# Designing a minibinder against an HTH marR-type domain-containing protein

The target was an HTH marR-type domain-containing protein.

Target sequence: MKNKFDSFEMAMLIKEIYSSTMNILSSSLKESGLTHQQIMVIKIIGHNKEVTISKLCEEMHLAKGTVSGIVQRLESIGYLEKIKYDSDKRNTYVRFSDKGLEFSKEFRMKINNSFDIVFDKFTNEEGERAIEELRRIKDKIKKIN

Starting minibinder sequence: SRMLEFLKSIFESTKALLRMFQRAVEEMEERGDDEEEIRMYKRVVEELKELIEQAKFFIRLFS

Modelled complex:
Amino acid sequence: MKNKFDSFEMAMLIKEIYSSTMNILSSSLKESGLTHQQIMVIKIIGHNKEVTISKLCEEMHLAKGTVSGIVQRLESIGYLEKIKYDSDKRNTYVRFSDKGLEFSKEFRMKINNSFDIVFDKFTNEEGERAIEELRRIKDKIKKIN
Amino acid sequence: SRMLEFLKSIFESTKALLRMFQRAVEEMEERGDDEEEIRMYKRVVEELKELIEQAKFFIRLFS
């Protein structure tokens, strides 16, 4: 029996939905205006609260000049502070400013909630209907096995 | 976390798709298939490579 609908189009739509899901996460990064390297510095400091430039180089597998440039740019926009301790004059320590800490919290929350933010244009009824249809498609495909 | 599990699943699934499309391109080139169709498949290969790099970055971010 021939299909009554374009089954190839259905397969292509499923693939496009999958690809679009990954693009949802990427759009949150683009909105920050930060590079991947800048984001990773923010992540490492968020995890450790305070780190040396040497530790950043180790974690990121980057040369000191490169890391110093990244830190300087984040300091210039007001997200980071450099600190020298008298007890450890060989190292430069880096931590969040108040502004940087607030940004880090907002950025993490935004990334974690990316699906909710993108799908905010759906009413609850539209979202529930879409989920029902996707589940129905999944169940019929599994039944063919 | 649910996000990390999701990202790892995406990463593994996308790598499998990449291998399938790369093999398909190789076979199409050996058969001498239509060049426009081969070009379309190569475009999909590049899209999958980008998805893999995105997934790797997010896995690091959430680790």

Nothing was measured in a lab: every structure and every outcome came from computer prediction.

## The binder's second helix

The first variant made two swaps in the binder's second helix, phenylalanine 57 to leucine and arginine 60 to asparagine. Phe57 had rested against the target's Leu29, His36, Ile39 and Met40, and Arg60 against that same methionine. The variant underperformed the starting design in silico, and no reliable complex emerged. Two shorter side chains may have left this patch poorly covered, but neither swap could be blamed individually.

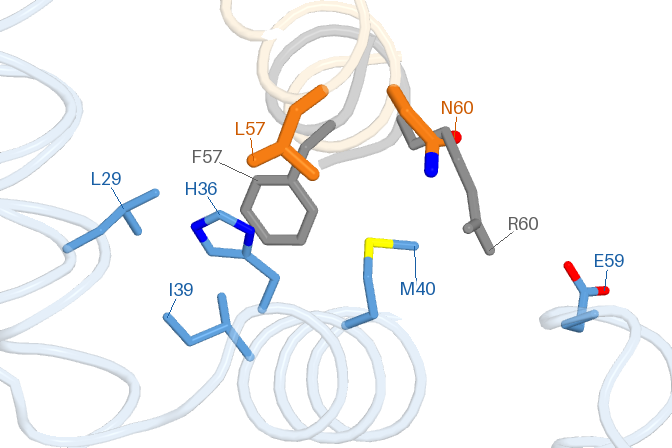
Phenylalanine 57 to leucine and arginine 60 to asparagine near target Leu29, His36, Ile39, Met40 and Glu59, with old side chains in gray, new ones in orange and target residues in blue. These views use one predicted model apiece and draw its polar contacts as dashes; the discussion ignores those that don't recur across predictions.

Next, phenylalanine 62 to methionine replaced a ring that lay against target Ile111. The prediction hardly moved, and the starting design remained the running best. Met62 also reached Ile111, although binder Phe6 lost touch with target Thr21. A flexible nonpolar chain apparently served here about as well as a ring.

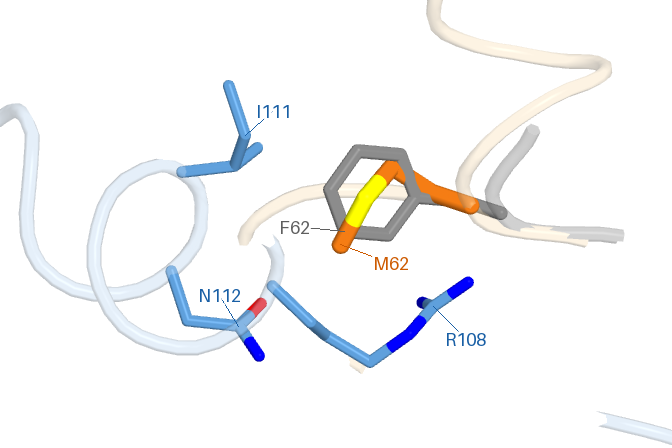
Phenylalanine 62 to methionine, with target Arg108, Ile111 and Asn112.

Phenylalanine 58 to arginine altered the residue nestled among target Leu25, Ser26 and Leu29. The calculation disfavored it and could not place the binder with confidence. Burying a charge between two leucines, away from water, was probably costly.

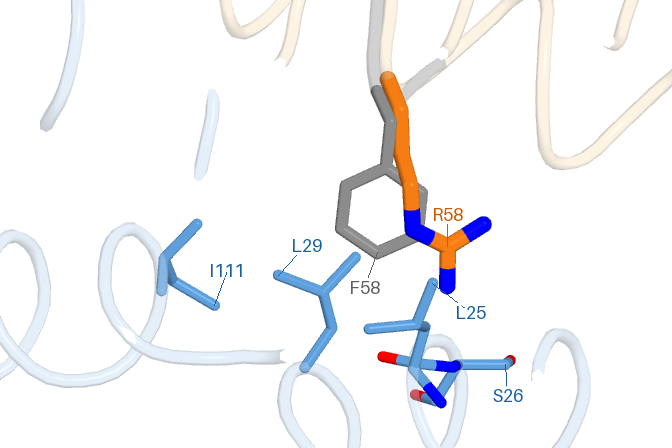
Phenylalanine 58 to arginine, with target Leu25, Ser26, Leu29 and Ile111.

Further back along the helix, leucine 51 to methionine changed a contact with target Ser19 and Met22. This variant came out level with the running best and was not kept. Met51 retained both partners and added target Tyr18, which also gained a backbone hydrogen bond with binder Thr14. Extra contacts did not necessarily mean a stronger predicted interaction.

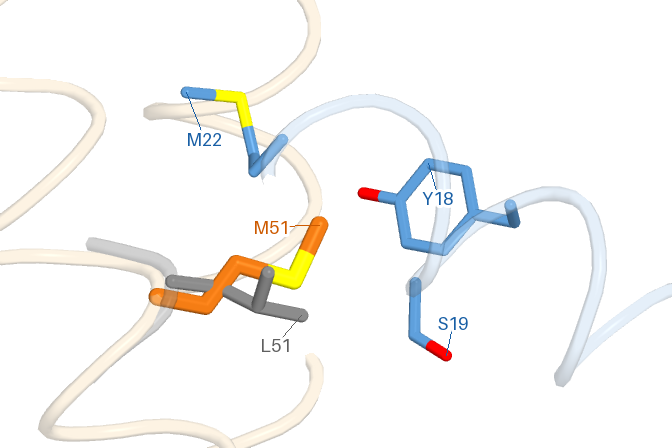
Leucine 51 to methionine, with target Tyr18, Ser19 and Met22.

## Both helices along the target's surface

In the binder's first helix, phenylalanine 6 to glutamate replaced a ring lying against target Thr21 and Phe115. The modelled interaction got weaker, with no dependable binding arrangement. A carboxylate, which prefers water, was presumably a poor partner for the target's aromatic ring.

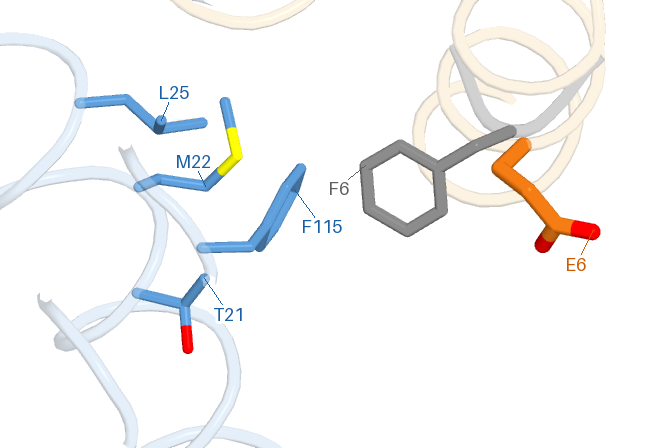
Phenylalanine 6 to glutamate, with target Thr21, Met22, Leu25 and Phe115.

Another variant combined phenylalanine 6 to alanine, at that same contact, with valine 44 to glycine, where the valine only grazed target Lys15. It came out behind in the prediction, and its placement was uncertain. Losing the ring could have explained both results at position 6, but glycine might also have loosened the second helix.

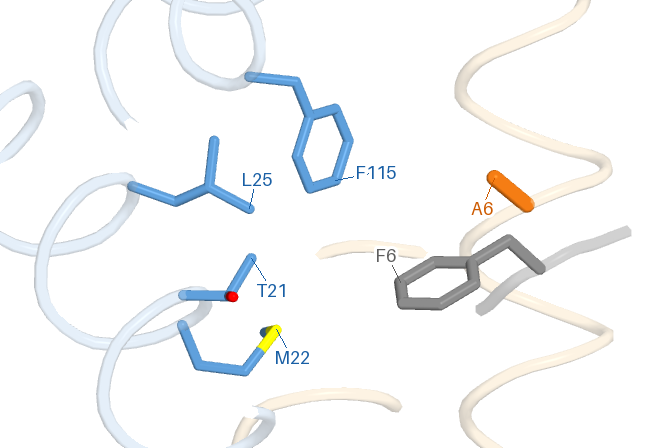
Phenylalanine 6 to alanine, with target Thr21, Met22, Leu25 and Phe115.

Phenylalanine 57 to histidine was a single swap at the patch formed by target Leu29, His36, Ile39 and Met40. It underperformed in silico and yielded no trustworthy complex. Histidine is aromatic too, but its smaller, more polar ring likely suited this mostly nonpolar surface less well.

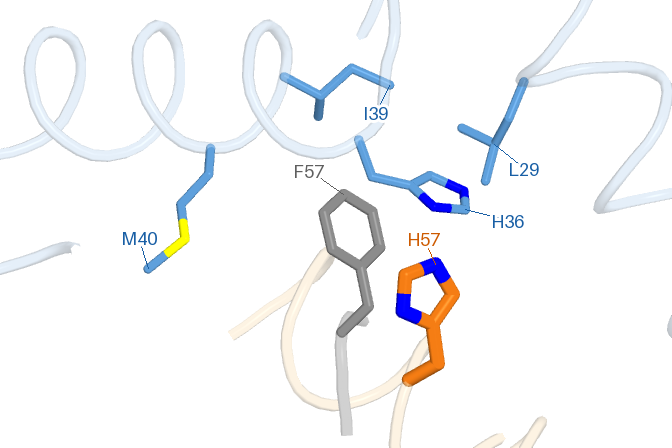
Phenylalanine 57 to histidine, with target Leu29, His36, Ile39 and Met40.

Serine 13 to aspartate changed a first-helix residue that just brushed target Tyr18. The calculation disfavored the variant and left its position on the target unresolved. So faint an original contact explained little, though aspartate is a poor helix former and may have brought charge too near nonpolar surface.

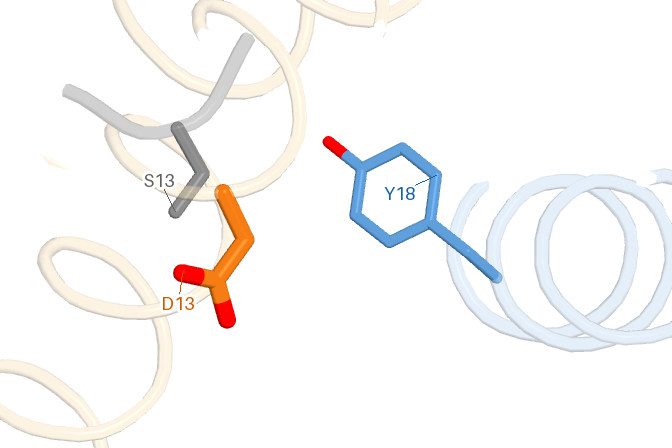
Serine 13 to aspartate, with target Tyr18.

Phenylalanine 57 to isoleucine put a branched hydrocarbon in place of the ring that met target Leu29, His36, Ile39 and Met40. The modelled interaction weakened, again without a reliable arrangement. Together with the histidine and leucine variants, this suggested that the patch needed a side chain both broad and nonpolar.

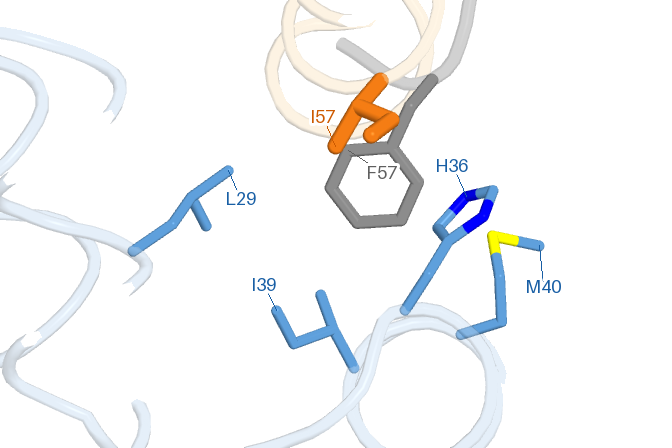
Phenylalanine 57 to isoleucine, with target Leu29, His36, Ile39 and Met40.

Alanine 55 to arginine lengthened a second-helix residue that lightly touched target Met22. The calculation showed no clear preference, so the starting design stayed the running best. Arg55 still only skimmed Met22, but the binder shifted. Its Phe6 traded target Thr21 for Met22 and its Phe62 gained target Asn112, while its Ile10 and Leu51 lost target Tyr18 and Ser19, respectively. The gains and losses may have cancelled.

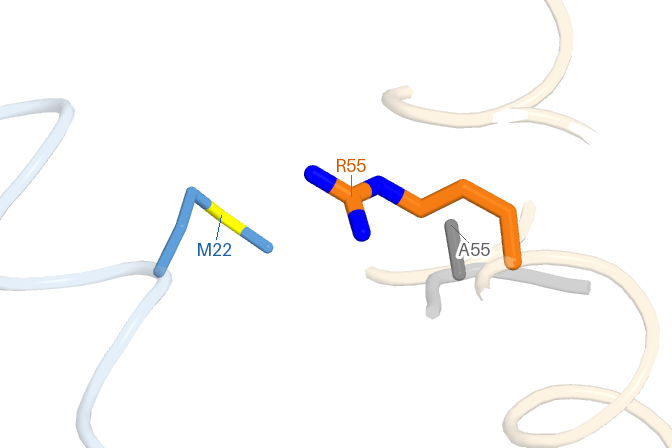
Alanine 55 to arginine, with target Met22.

## The middle of the first helix and the binder's C-terminus

Serine 13 to isoleucine was paired with alanine 16 to glycine. Ser13 had been at the fringe of target Tyr18, and Ala16 had no persistent partner. This variant outperformed the starting design in silico and became the running best, with both swaps carried forward. Ile13 lay against target Lys138, while Gly16 grazed target Ile141. Isoleucine plausibly exploited the hydrocarbon stretch of the lysine side chain, but this variant alone could not divide the credit.

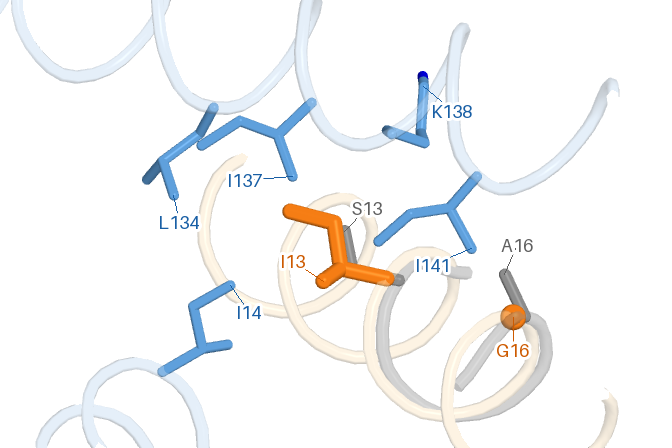
Serine 13 to isoleucine and alanine 16 to glycine, with the old binder overlaid on the new pose beside target Ile14, Leu134, Ile137, Lys138 and Ile141.

Isoleucine 13 to serine then reversed the swap at the Lys138 contact while retaining Gly16. It came out behind the running best in the prediction. Ser13 found no lasting partner, binder Phe21 lost target Ala11, and binder Gln54 lost target Met22. The isoleucine therefore mattered, probably through its nonpolar bulk, while the contribution of Gly16 remained unknown.

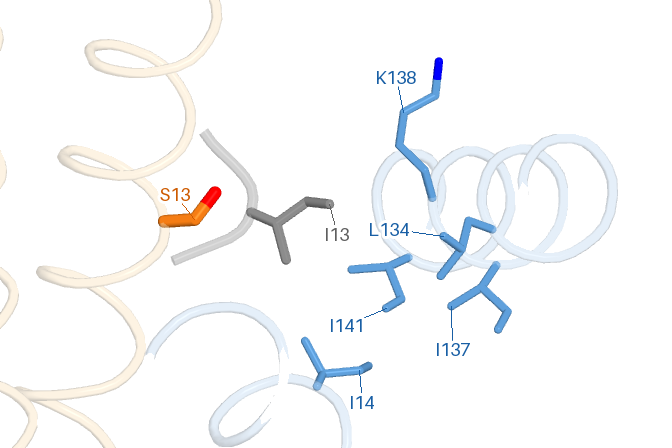
Isoleucine 13 to serine, with target Ile14, Leu134, Ile137, Lys138 and Ile141.

At the binder's C-terminus, serine 63 to proline replaced a loop residue in marginal contact with target Lys43. The variant was disfavored by the calculation. Pro63 held no steady contact, binder Phe57 lost target Ile39, and the binder's own Met40 gained target Phe8. Proline's rigid backbone and missing amide hydrogen may have disturbed the end of the second helix.

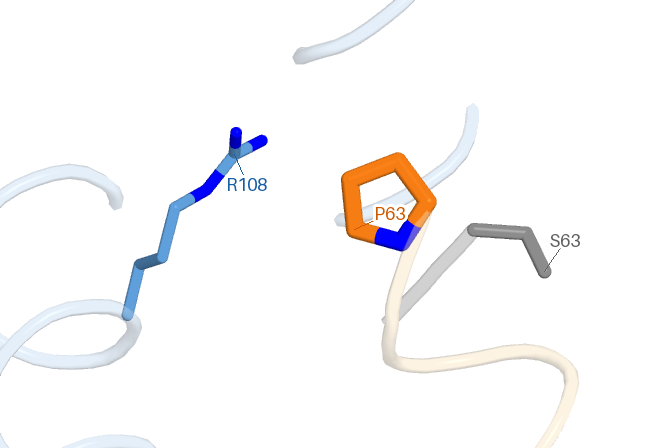
Serine 63 to proline, with target Arg108.

## Around the target's Tyr18, Ile14 and Phe8

Isoleucine 10 to methionine altered a first-helix residue that leaned on target Tyr18. The modelled interaction got stronger, making this the running best. Met10 kept the same partner, and that tyrosine gained a contact with binder Phe6 and a backbone hydrogen bond with binder Leu7. Binder Met3 also reached target Leu25, although binder Phe57 lost target Ile39. An unbranched, flexible side chain perhaps let the helix settle more comfortably around the tyrosine.

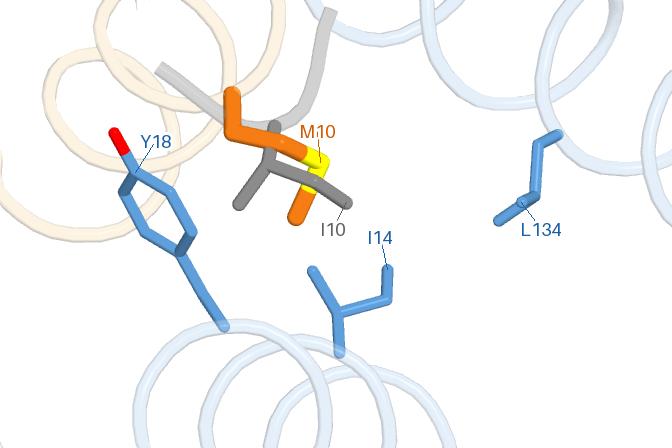
Isoleucine 10 to methionine, with target Ile14, Tyr18 and Leu134.

Next door, phenylalanine 11 to glutamine changed a residue whose link to target Tyr18 had been a backbone hydrogen bond. The variant came out ahead in the prediction and took over as the running best. Gln11 both hydrogen-bonded to the tyrosine and rested against it. Binder Ala55 gained target Met22 and binder Phe57 regained target Ile39, while binder Phe6 left Tyr18. Glutamine's amide likely offered the tyrosine a polar partner that a phenyl ring could not.

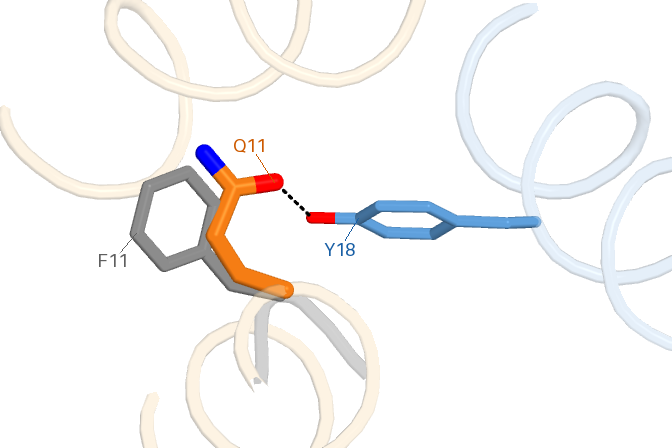
Phenylalanine 11 to glutamine, with target Tyr18.

Isoleucine 13 to alanine trimmed a side chain that by now touched target Ile14, Lys138 and Ile141. It underperformed the running best in silico. Ala13 held none of those partners, and binder Phe57 lost target Ile39. Alanine is nonpolar and favors helices, so the missing ingredient was probably reach, as with serine.

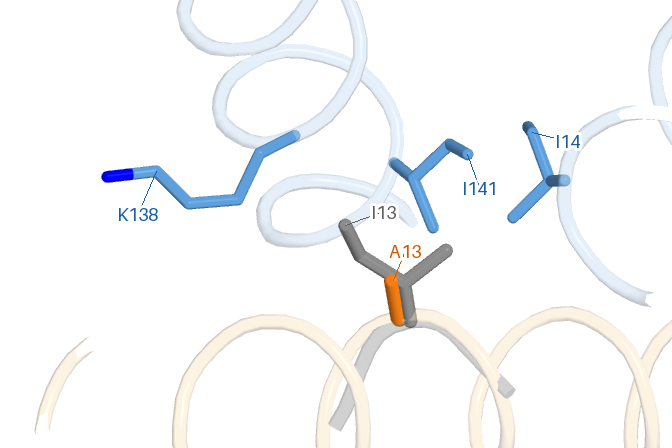
Isoleucine 13 to alanine, with target Ile14, Lys138 and Ile141.

Methionine 40 to glutamate, in the binder's second helix, replaced a residue in glancing contact with target Phe8. The prediction was essentially unchanged, and the swap was not kept. Glu40 lay against Phe8, perhaps using its hydrocarbon portion while leaving its charge in water.

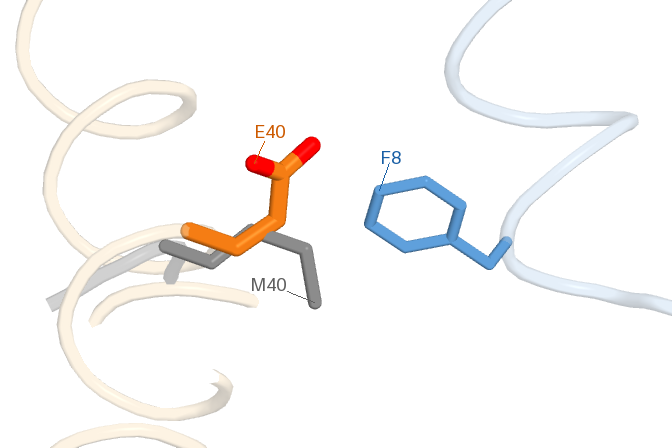
Methionine 40 to glutamate, with target Phe8.

## What the target wants from a binder

The best design overall carried isoleucine 10 to methionine, phenylalanine 11 to glutamine, serine 13 to isoleucine and alanine 16 to glycine. It far outperformed the starting design in silico, and its interface was predicted with confidence.

Final sequence: SRMLEFLKSMQEITKGLLRMFQRAVEEMEERGDDEEEIRMYKRVVEELKELIEQAKFFIRLFS

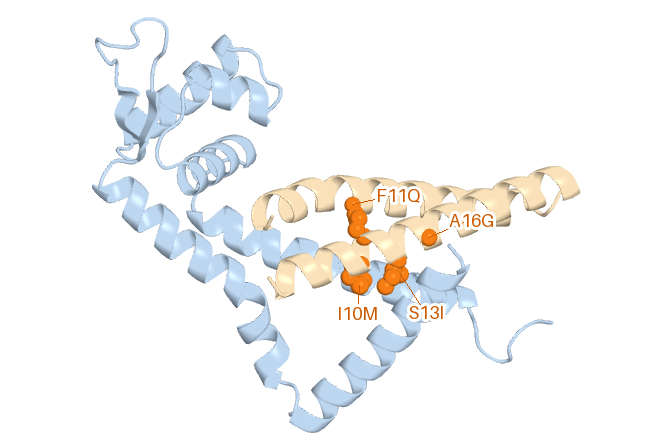
The whole final complex, with the target in pale blue, the binder in pale orange and side chains that differ from the start as orange spheres.

On the binder's first helix, the predictions favored a sizeable nonpolar residue at position 13, where isoleucine bridged target Ile14, Lys138 and Ile141. Around target Tyr18, they favored flexible Met10 and hydrogen-bonding Gln11. They also supported keeping Phe6 against target Thr21 and Phe115.

On the second helix, they favored the broad rings of Phe57, against target Leu29, His36, Ile39 and Met40, and Phe58, against target Met22, Leu25, Ser26 and Leu29. Positions 51 and 62 accepted methionine, and the peripheral positions 40 and 55 tolerated charge. The final model also placed binder Phe21 against target Phe8, Ala11 and Met12, and showed salt bridges from binder Glu47 and Arg60 to target Lys15 and Glu59, respectively, though no variant tested these in isolation.

The predictions argued against glutamate at binder position 6, arginine at 58, smaller or more polar substitutes for Phe57, short side chains at 13, and proline at the C-terminus.